Scientist: The site on this target, the molybdopterin synthase catalytic subunit from Thermoplasmatales, mixes aromatic and methionine side chains with charges of both signs. A nanobody has to cover the greasy parts while accommodating the charges.

The target is: MINTYVEITEKDINPLDLINRVRRPDAGAIVTFEGTVRNDSDGVRVTALYYEAYKEMAEMQIADLIDEAKKKYNILDAAVCHRIGLVGLTEDSVVISVSSAHRSSAFEACRYIIDTIKERVPIWKRDILENGNGSWH

The starting nanobody is: QVQLQESGGGLVQPGGSLRLSCAASGFTFSKYDMYWVRQAPEKGLEWVSTISYDGSKTYYKDSVKGRFTVSRDNAKNTLYLQMNSLKPEDAAQYYCATVLKDDDGRSYRGQGTQVTVSS

Structure prediction before any mutation:
């Protein structure tokens, strides 16, 4: 019954795909978050981010997180796609879409999902600096 | 400073059992998910198992599910991996790890403990 979509990929993310995966006749709201690559990290010029993950584990943990969010916030569907590998400036590193009957649940769940991914899921990033060096985050 | 120390490895026959331990210090162990990874010679790191900070959720790589059991004792700052029905493909250096990042931005892990499975 619960339609959960989780993907870890090297390919570009199309946010419309995630939006469409959570679209439902009984949903009055869809909230989408795009995490994009900025050209700055703590005052240092960044040209790209490089992401690494234990893919199988990250997928399982994110799927569980979505199930938790569904129960906690009474949402209808959620979809998460996170990139690994090299992600260039302005590109999406992560897209999250959440649908619910009314808007407050979708906002709360979307925020909960992204905050929890960043805090607990083993996806790491390394800044690619202007001179080609970087550090993992 | 974060420190992780694995122990309990050794030589076993196929079908045998080992219990790995990981002693943790230098951080609040009970606030962080912990995981086991392994590395066979000339291979990359392979994720094996994860346990949530409070022990309420466990995750396993398909190839070890049903044979391995991860657990933790937050009072003793210790992570465990019970390995049953060991197979030759399980032979590897086993490391415990956490999502905390070191100075290079990588997850902390210990020195590892060797598991060897041979007839």
């Amino acid at each position: 019954m619960i339609n959960t979509y989780v993907e870890i990929t090297e390919k570009d993310i199309n946010p419309l795909d995630l939006i469409n995966r959570v679209r439902r006749p009984d949903a009055g709201a869809i909230v989408t978050f795009e995490g994009t690559v900025r050209n700055d990290s703590d005052g240092v010029r960044v040209t790209a981010l490089y992401y690494e993950a234990y893919k199988e584990m990250a997928e399982m943990q994110i799927a569980d997180l979505i199930d938790e969010a569904k129960k906690k916030y009474n949402i209808l569907d959620a979809a998460v796609c996170h990139r690994i590998g090299l992600v260039g400036l302005t590109e999406d590193s992560v897209v999250i879409s959440v649908s619910s009957a009314h808007r407050s649940s979708a906002f709360e769940a979307c925020r909960y999902i992204i905050d929890t991914i960043k805090e607990r899921v083993p996806i790491w990033k390394r800044d690619i600096l202007e001179n080609g060096n970087g550090s993992w985050h | 400073q974060v420190q992780l120390q694995e122990s309990g490895g050794g030589l076993v026959q196929p079908g045998g059992s080992l219990r790995l331990s990981c002693a943790a210090s230098g951080f609040t162990f009970s606030k962080y998910d912990m995981y086991w990874v392994r590395q066979a010679p000339e291979k990359g790191l392979e994720w094996v198992s994860t346990i949530s900070y409070d022990g309420s959720k466990t995750y396993y790589k398909d190839s070890v599910k049903g044979r391995f059991t991860v657990s933790r004792d937050n009072a003793k700052n210790t992570l465990y991996l019970q390995m049953n029905s060991l197979k030759p493909e399980d032979a590897a250096q086993y490391y415990c790890a956490t999502v905390l990042k070191d100075d290079d931005g990588r997850s902390y892990r210990g020195q590892g403990t060797q598991v060897t499975v041979s007839s």

Numbering runs sequentially along each chain, not by an antibody scheme. How do they meet?

Colleague: Every structure and binding effect here is computed, not measured. The nanobody's Y35, V37, W47, T50 and Y59 cover a patch formed by target Y54, M57 and M60. Its D33, K57 and K61 pair with opposite charges, and CDR3 lies along target W124 and W136.

Scientist: In CDR3, V99 only grazes target E119, R120, P122 and W124. What does V99I do?

Colleague: Predicted binding is essentially unchanged, so the start remains our baseline. Isoleucine rests against target R120 and W124, with a backbone hydrogen bond to W124. Binder Y35 loses contact with W124, and Y59 with target Q61, which may offset the gain.

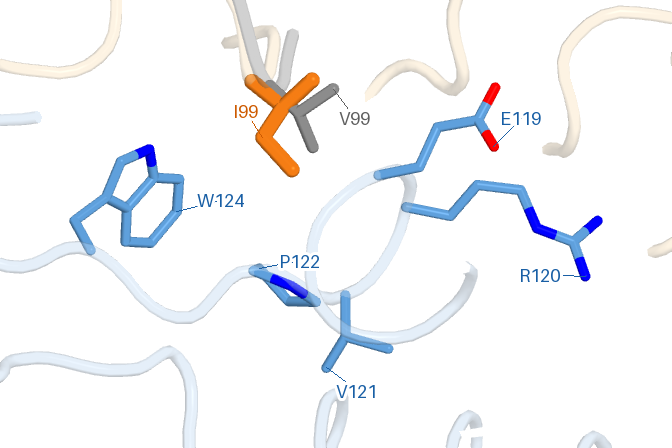
V99I is shown with the old side chain in gray, the new in orange, and target E119, R120, V121, P122 and W124 in blue. In every panel, a dashed line is a polar contact in that particular model; the text goes by what most predictions agree on, which may be fewer bonds.

Scientist: T50 in CDR2 sits against target M57. What about T50F?

Colleague: The calculation disfavors it, and threonine stays. This variant cannot be placed reliably on the target, so crowding by the ring is only a guess.

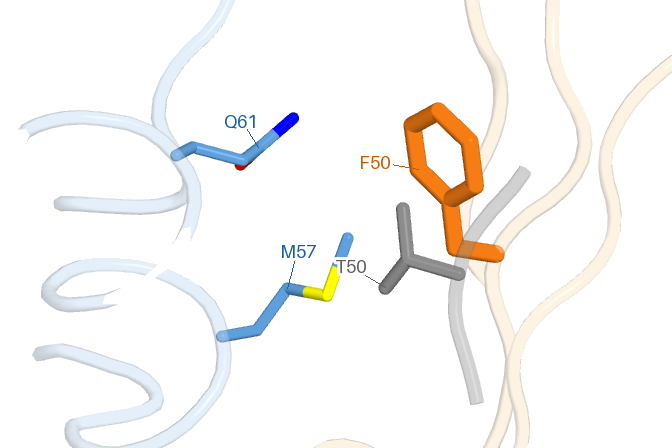
T50F is shown beside target M57 and Q61.

Scientist: R106 in CDR3 leans on target W136. What if R106E reverses its charge?

Colleague: Predicted affinity is about the same, and the baseline keeps arginine. Glutamate only brushes W136, suggesting that this contact contributes little.

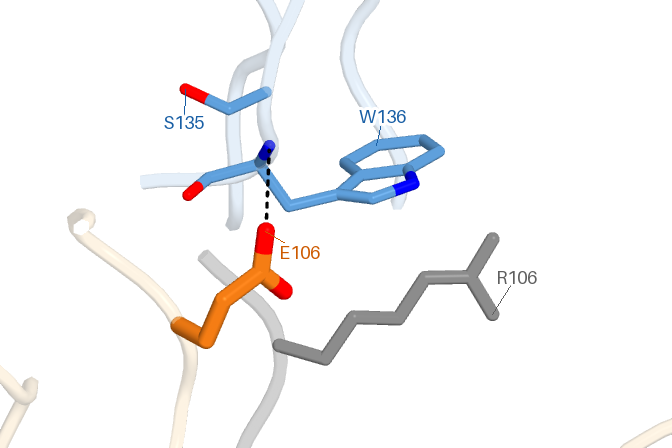
R106E appears with target S135 and W136.

Scientist: Its neighbor G105 hardly reaches target W124, W136 and H137. How does G105D fare?

Colleague: Predicted affinity is far higher, and this variant becomes the baseline. Aspartate lies against target W124 and forms a salt bridge with K125, plausibly anchoring the loop. The pose also adjusts: binder V99 gains contact with W124, and K101 with target K118 and E119, while binder Y35, W47 and Y59 lose some packing.

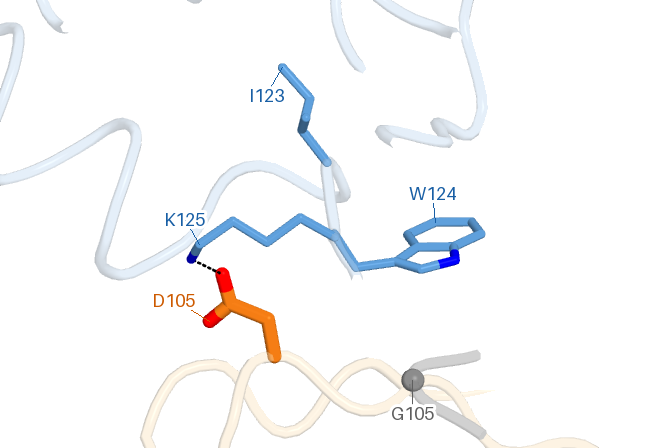
G105D is shown near target I123, W124 and K125, with the old binder laid onto the new pose.

Scientist: Y53 in CDR2 rests on target R120. And Y53W?

Colleague: Predicted binding stays about level, so tyrosine remains. Tryptophan meets the same arginine, and binder D105 picks up target H137, but binder D62 comes near the like charge of target E56. The larger ring seems to offer no net advantage.

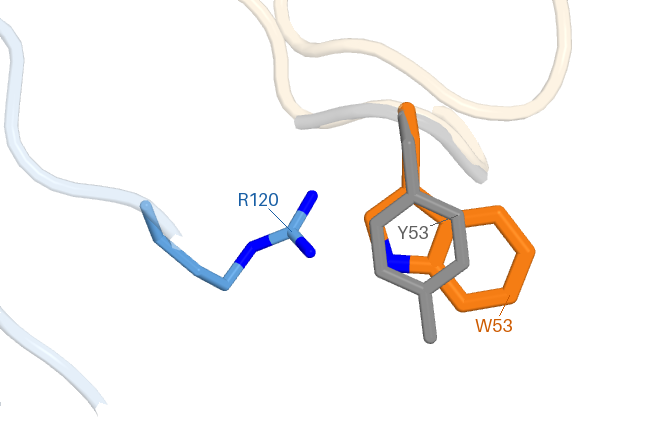
Y53W is drawn with target R120.

Scientist: In this baseline, D104 in CDR3 only skims target K125. What happens with D104S?

Colleague: It is predicted to strengthen binding and joins G105D in the baseline. Serine has no lasting target contact, and binder V99 loses its packing against target P122, so the contacts don't explain the gain. Removing a negative charge from an aspartate-rich loop may ease repulsion within it.

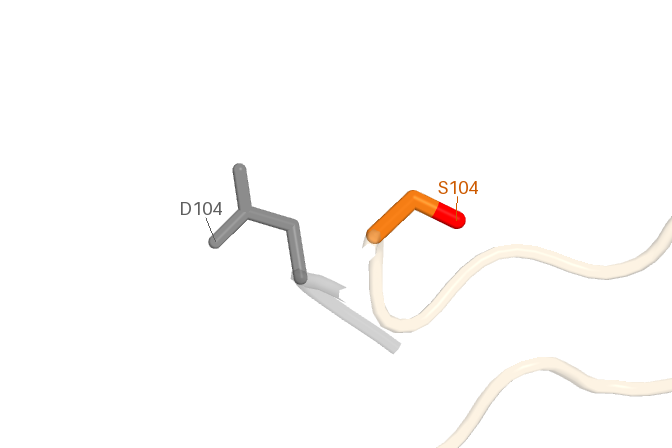
D104S is shown with no target residue close enough to draw.

Scientist: S107, also in CDR3, touches target W124. What comes of S107L?

Colleague: Predicted binding is reduced, and serine stays. Leucine still meets W124, and binder K57 even gains a salt bridge with target E68, leaving the cause unclear. A small polar residue may simply fit better here.

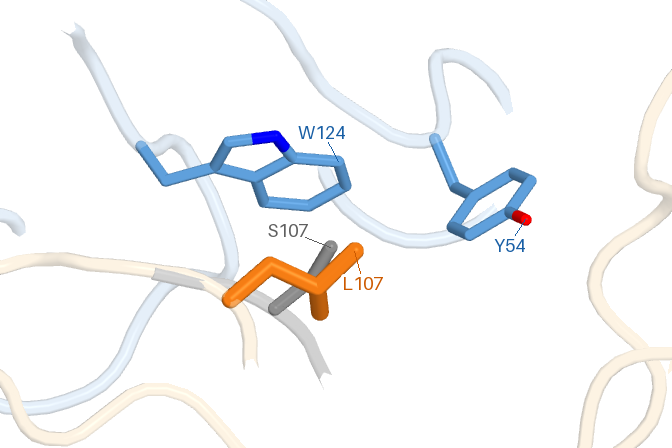
S107L appears beside target Y54 and W124.

Scientist: Y35 in CDR1 contacts target Y54, M57 and P122. What follows when Y35F removes its hydroxyl?

Colleague: Predicted affinity is lower, so the baseline keeps tyrosine. Phenylalanine retains Y54 and M57 but loses P122. Although CDR2 gains contacts, binder K101 and D105 lose packing against target K118 and W124, respectively. The hydroxyl may help seat that side of the interface.

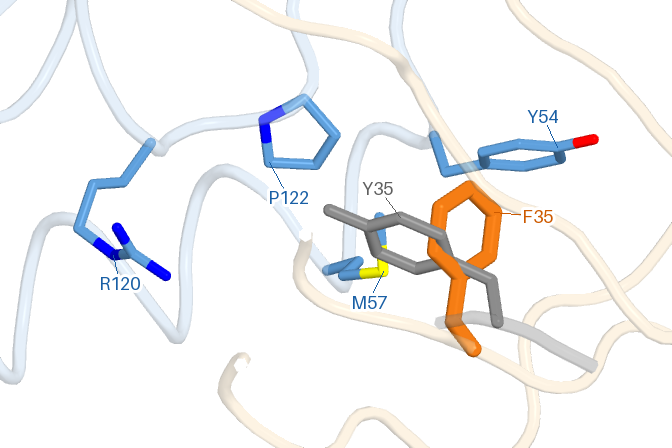
Y35F is shown among target Y54, M57, R120 and P122.

Scientist: Binder D105 lies on target W124 and pairs with K125. With S104 present, what does D105G do?

Colleague: It is predicted to weaken binding greatly, and aspartate stays. Glycine has no salt bridge and only glancing contact with target W124, W136 and H137, while binder V99 and K101 lose packing. This reversal supports the idea that aspartate anchors CDR3.

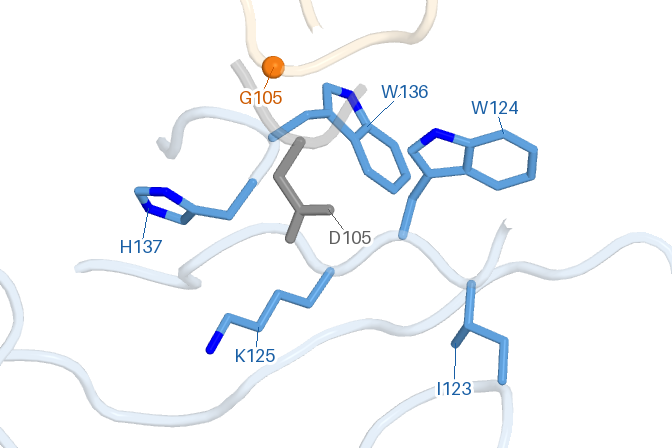
D105G is drawn with target I123, W124, K125, W136 and H137.

Scientist: Binder R106 has no persistent target partner in this baseline. How about R106Q?

Colleague: The calculation has no real preference, so the baseline stands. Glutamine settles against target W136, apparently to little effect.

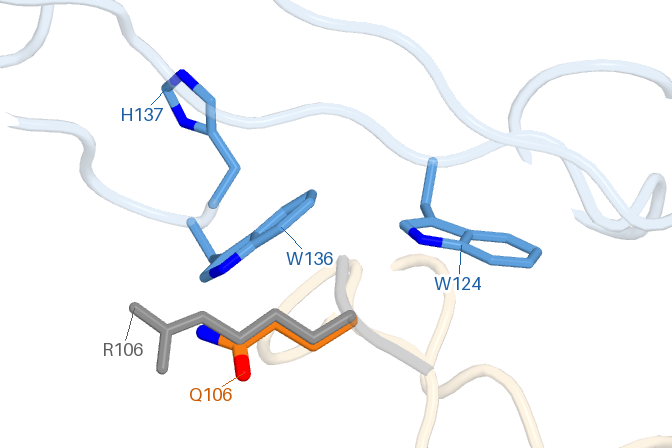
R106Q appears near target W124, W136 and H137.

Scientist: And R106A, which trims that same unengaged arginine to a methyl group?

Colleague: Again predicted binding is about unchanged, and arginine stays. Alanine just brushes target W124. Since glutamate, glutamine and alanine are all tolerated, this side chain probably carries little of the interface.

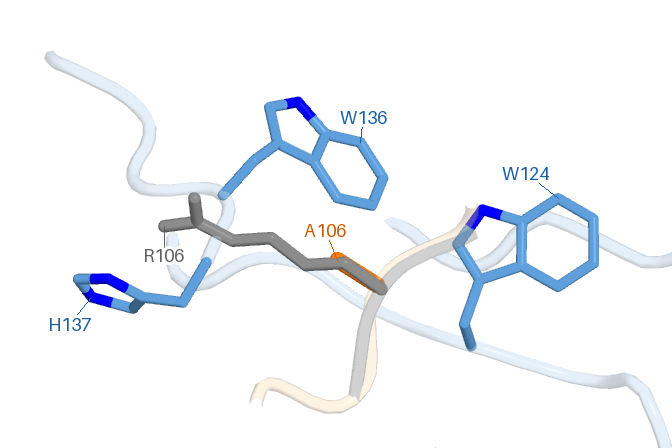
R106A is shown with target W124, W136 and H137.

Scientist: Back at binder D105, with its contacts to target W124 and K125, what does D105M give?

Colleague: Lower predicted affinity, so D105 is retained. Methionine only skims target I123, W124 and K125 and cannot form the salt bridge. Taken with glycine, this suggests that the position needs a short, negatively charged side chain rather than mere bulk.

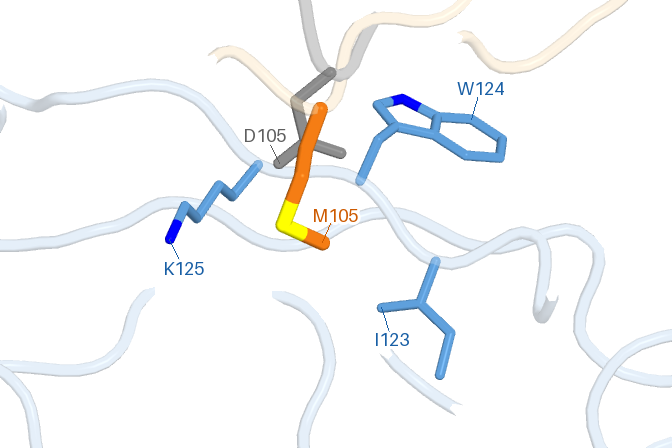
D105M is drawn beside target I123, W124 and K125.

Scientist: S52 in CDR2 makes marginal contact with target R120. What about S52F?

Colleague: Predicted binding is improved, and the edit enters the baseline. The ring lies against R120, as aromatic faces often do with arginine. Binder K57 also gains a salt bridge with target D64, and Y59 gains packing on target M60 and Q61, so the benefit may extend along CDR2.

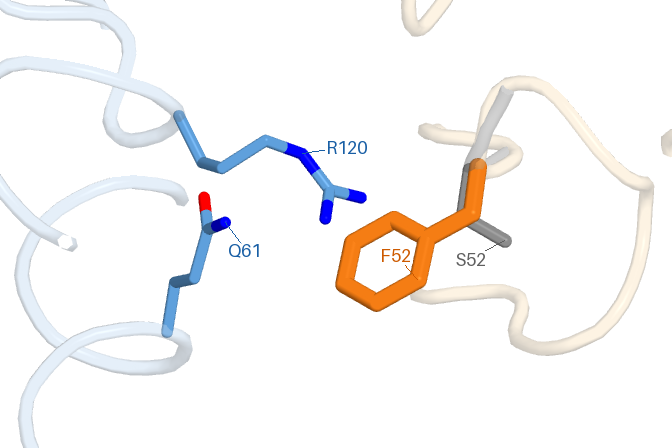
S52F appears with target Q61 and R120.

Scientist: D33 in CDR1 forms a salt bridge with that same target arginine. How does D33S turn out?

Colleague: It is strongly disfavored by the calculation, and D33 stays. Serine makes no stable target contact. Binder Y53 also loses its packing on R120, and Y59 on target M57 and M60. The charge pair probably holds the arginine in place and supports the surrounding contacts.

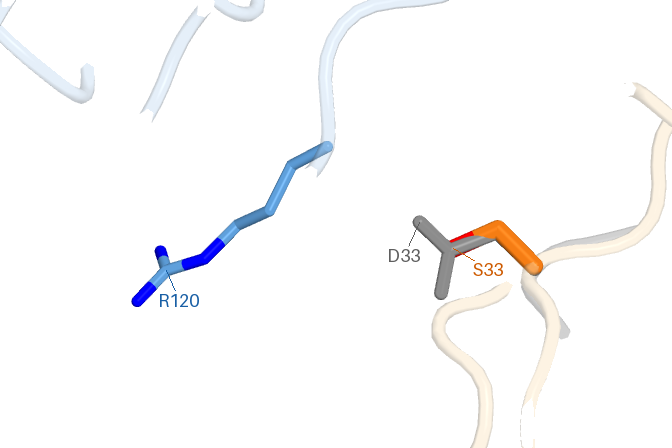
D33S is shown next to target R120.

Scientist: Binder F52 now rests on target R120. What is the effect of F52R?

Colleague: It is predicted to weaken binding, so phenylalanine remains. The new arginine puts a positive charge near R120, and binder Y59 loses contact with target M60. Repulsion likely replaces the useful ring contact.

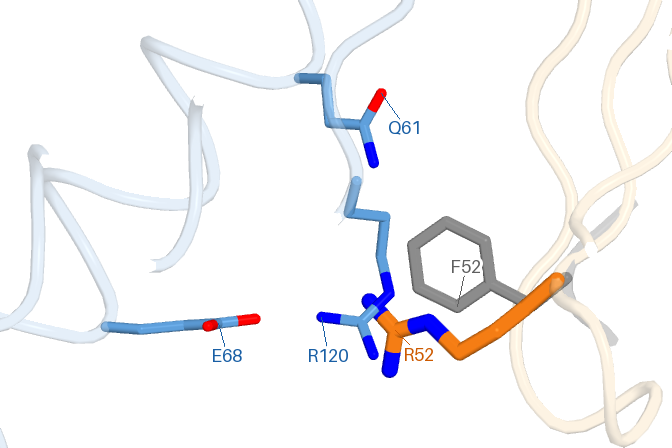
F52R is drawn with target Q61, E68 and R120.

Scientist: Which design is best overall?

Colleague: The variant carrying S52F, D104S and G105D. Its predicted affinity is far higher than the start's, and its interface is modelled with confidence.

Its sequence is: QVQLQESGGGLVQPGGSLRLSCAASGFTFSKYDMYWVRQAPEKGLEWVSTIFYDGSKTYYKDSVKGRFTVSRDNAKNTLYLQMNSLKPEDAAQYYCATVLKDDSDRSYRGQGTQVTVSS

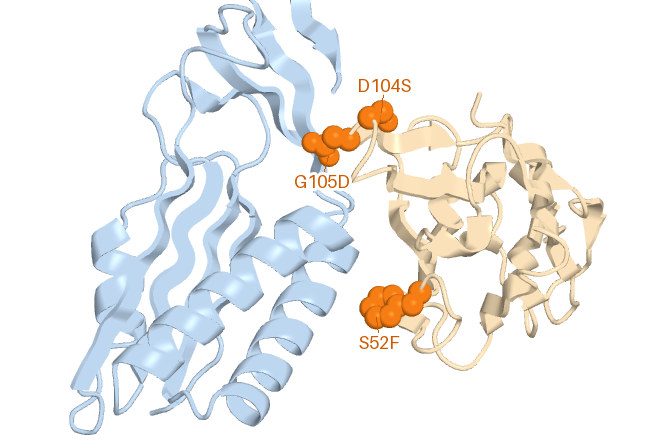
The whole final complex shows the target in pale blue, the binder in pale orange, and the side chains changed by S52F, D104S and G105D as orange spheres.

Scientist: So what does this target want from a binder?

Colleague: Above all, the predictions favor carboxylates facing its basic residues: binder D33 for target R120, and binder D105 for target K125. Around R120 they favor aromatic packing, with phenylalanine at binder position 52 and either tyrosine or tryptophan at 53.

The target's Y54, M57 and M60 patch is covered by binder Y35, V37, W47, T50 and Y59. Binder K57 and K61 pair with target D64 and E56, while binder K101 hydrogen-bonds to the backbone of target V121 and I123. Of these, only positions 35 and 50 are probed by edits, and the calculation prefers their tyrosine and threonine to phenylalanine.

In CDR3, the predictions favor serine at 104 and at 107, which in the final model hydrogen-bonds to target Y54 and touches W124. Position 99 accepts valine or isoleucine, and 106 tolerates varied chemistry. They argue against removing either anchoring aspartate, placing a positive charge beside target R120, dropping the hydroxyl of binder Y35, or adding hydrophobic bulk at binder positions 50 and 107.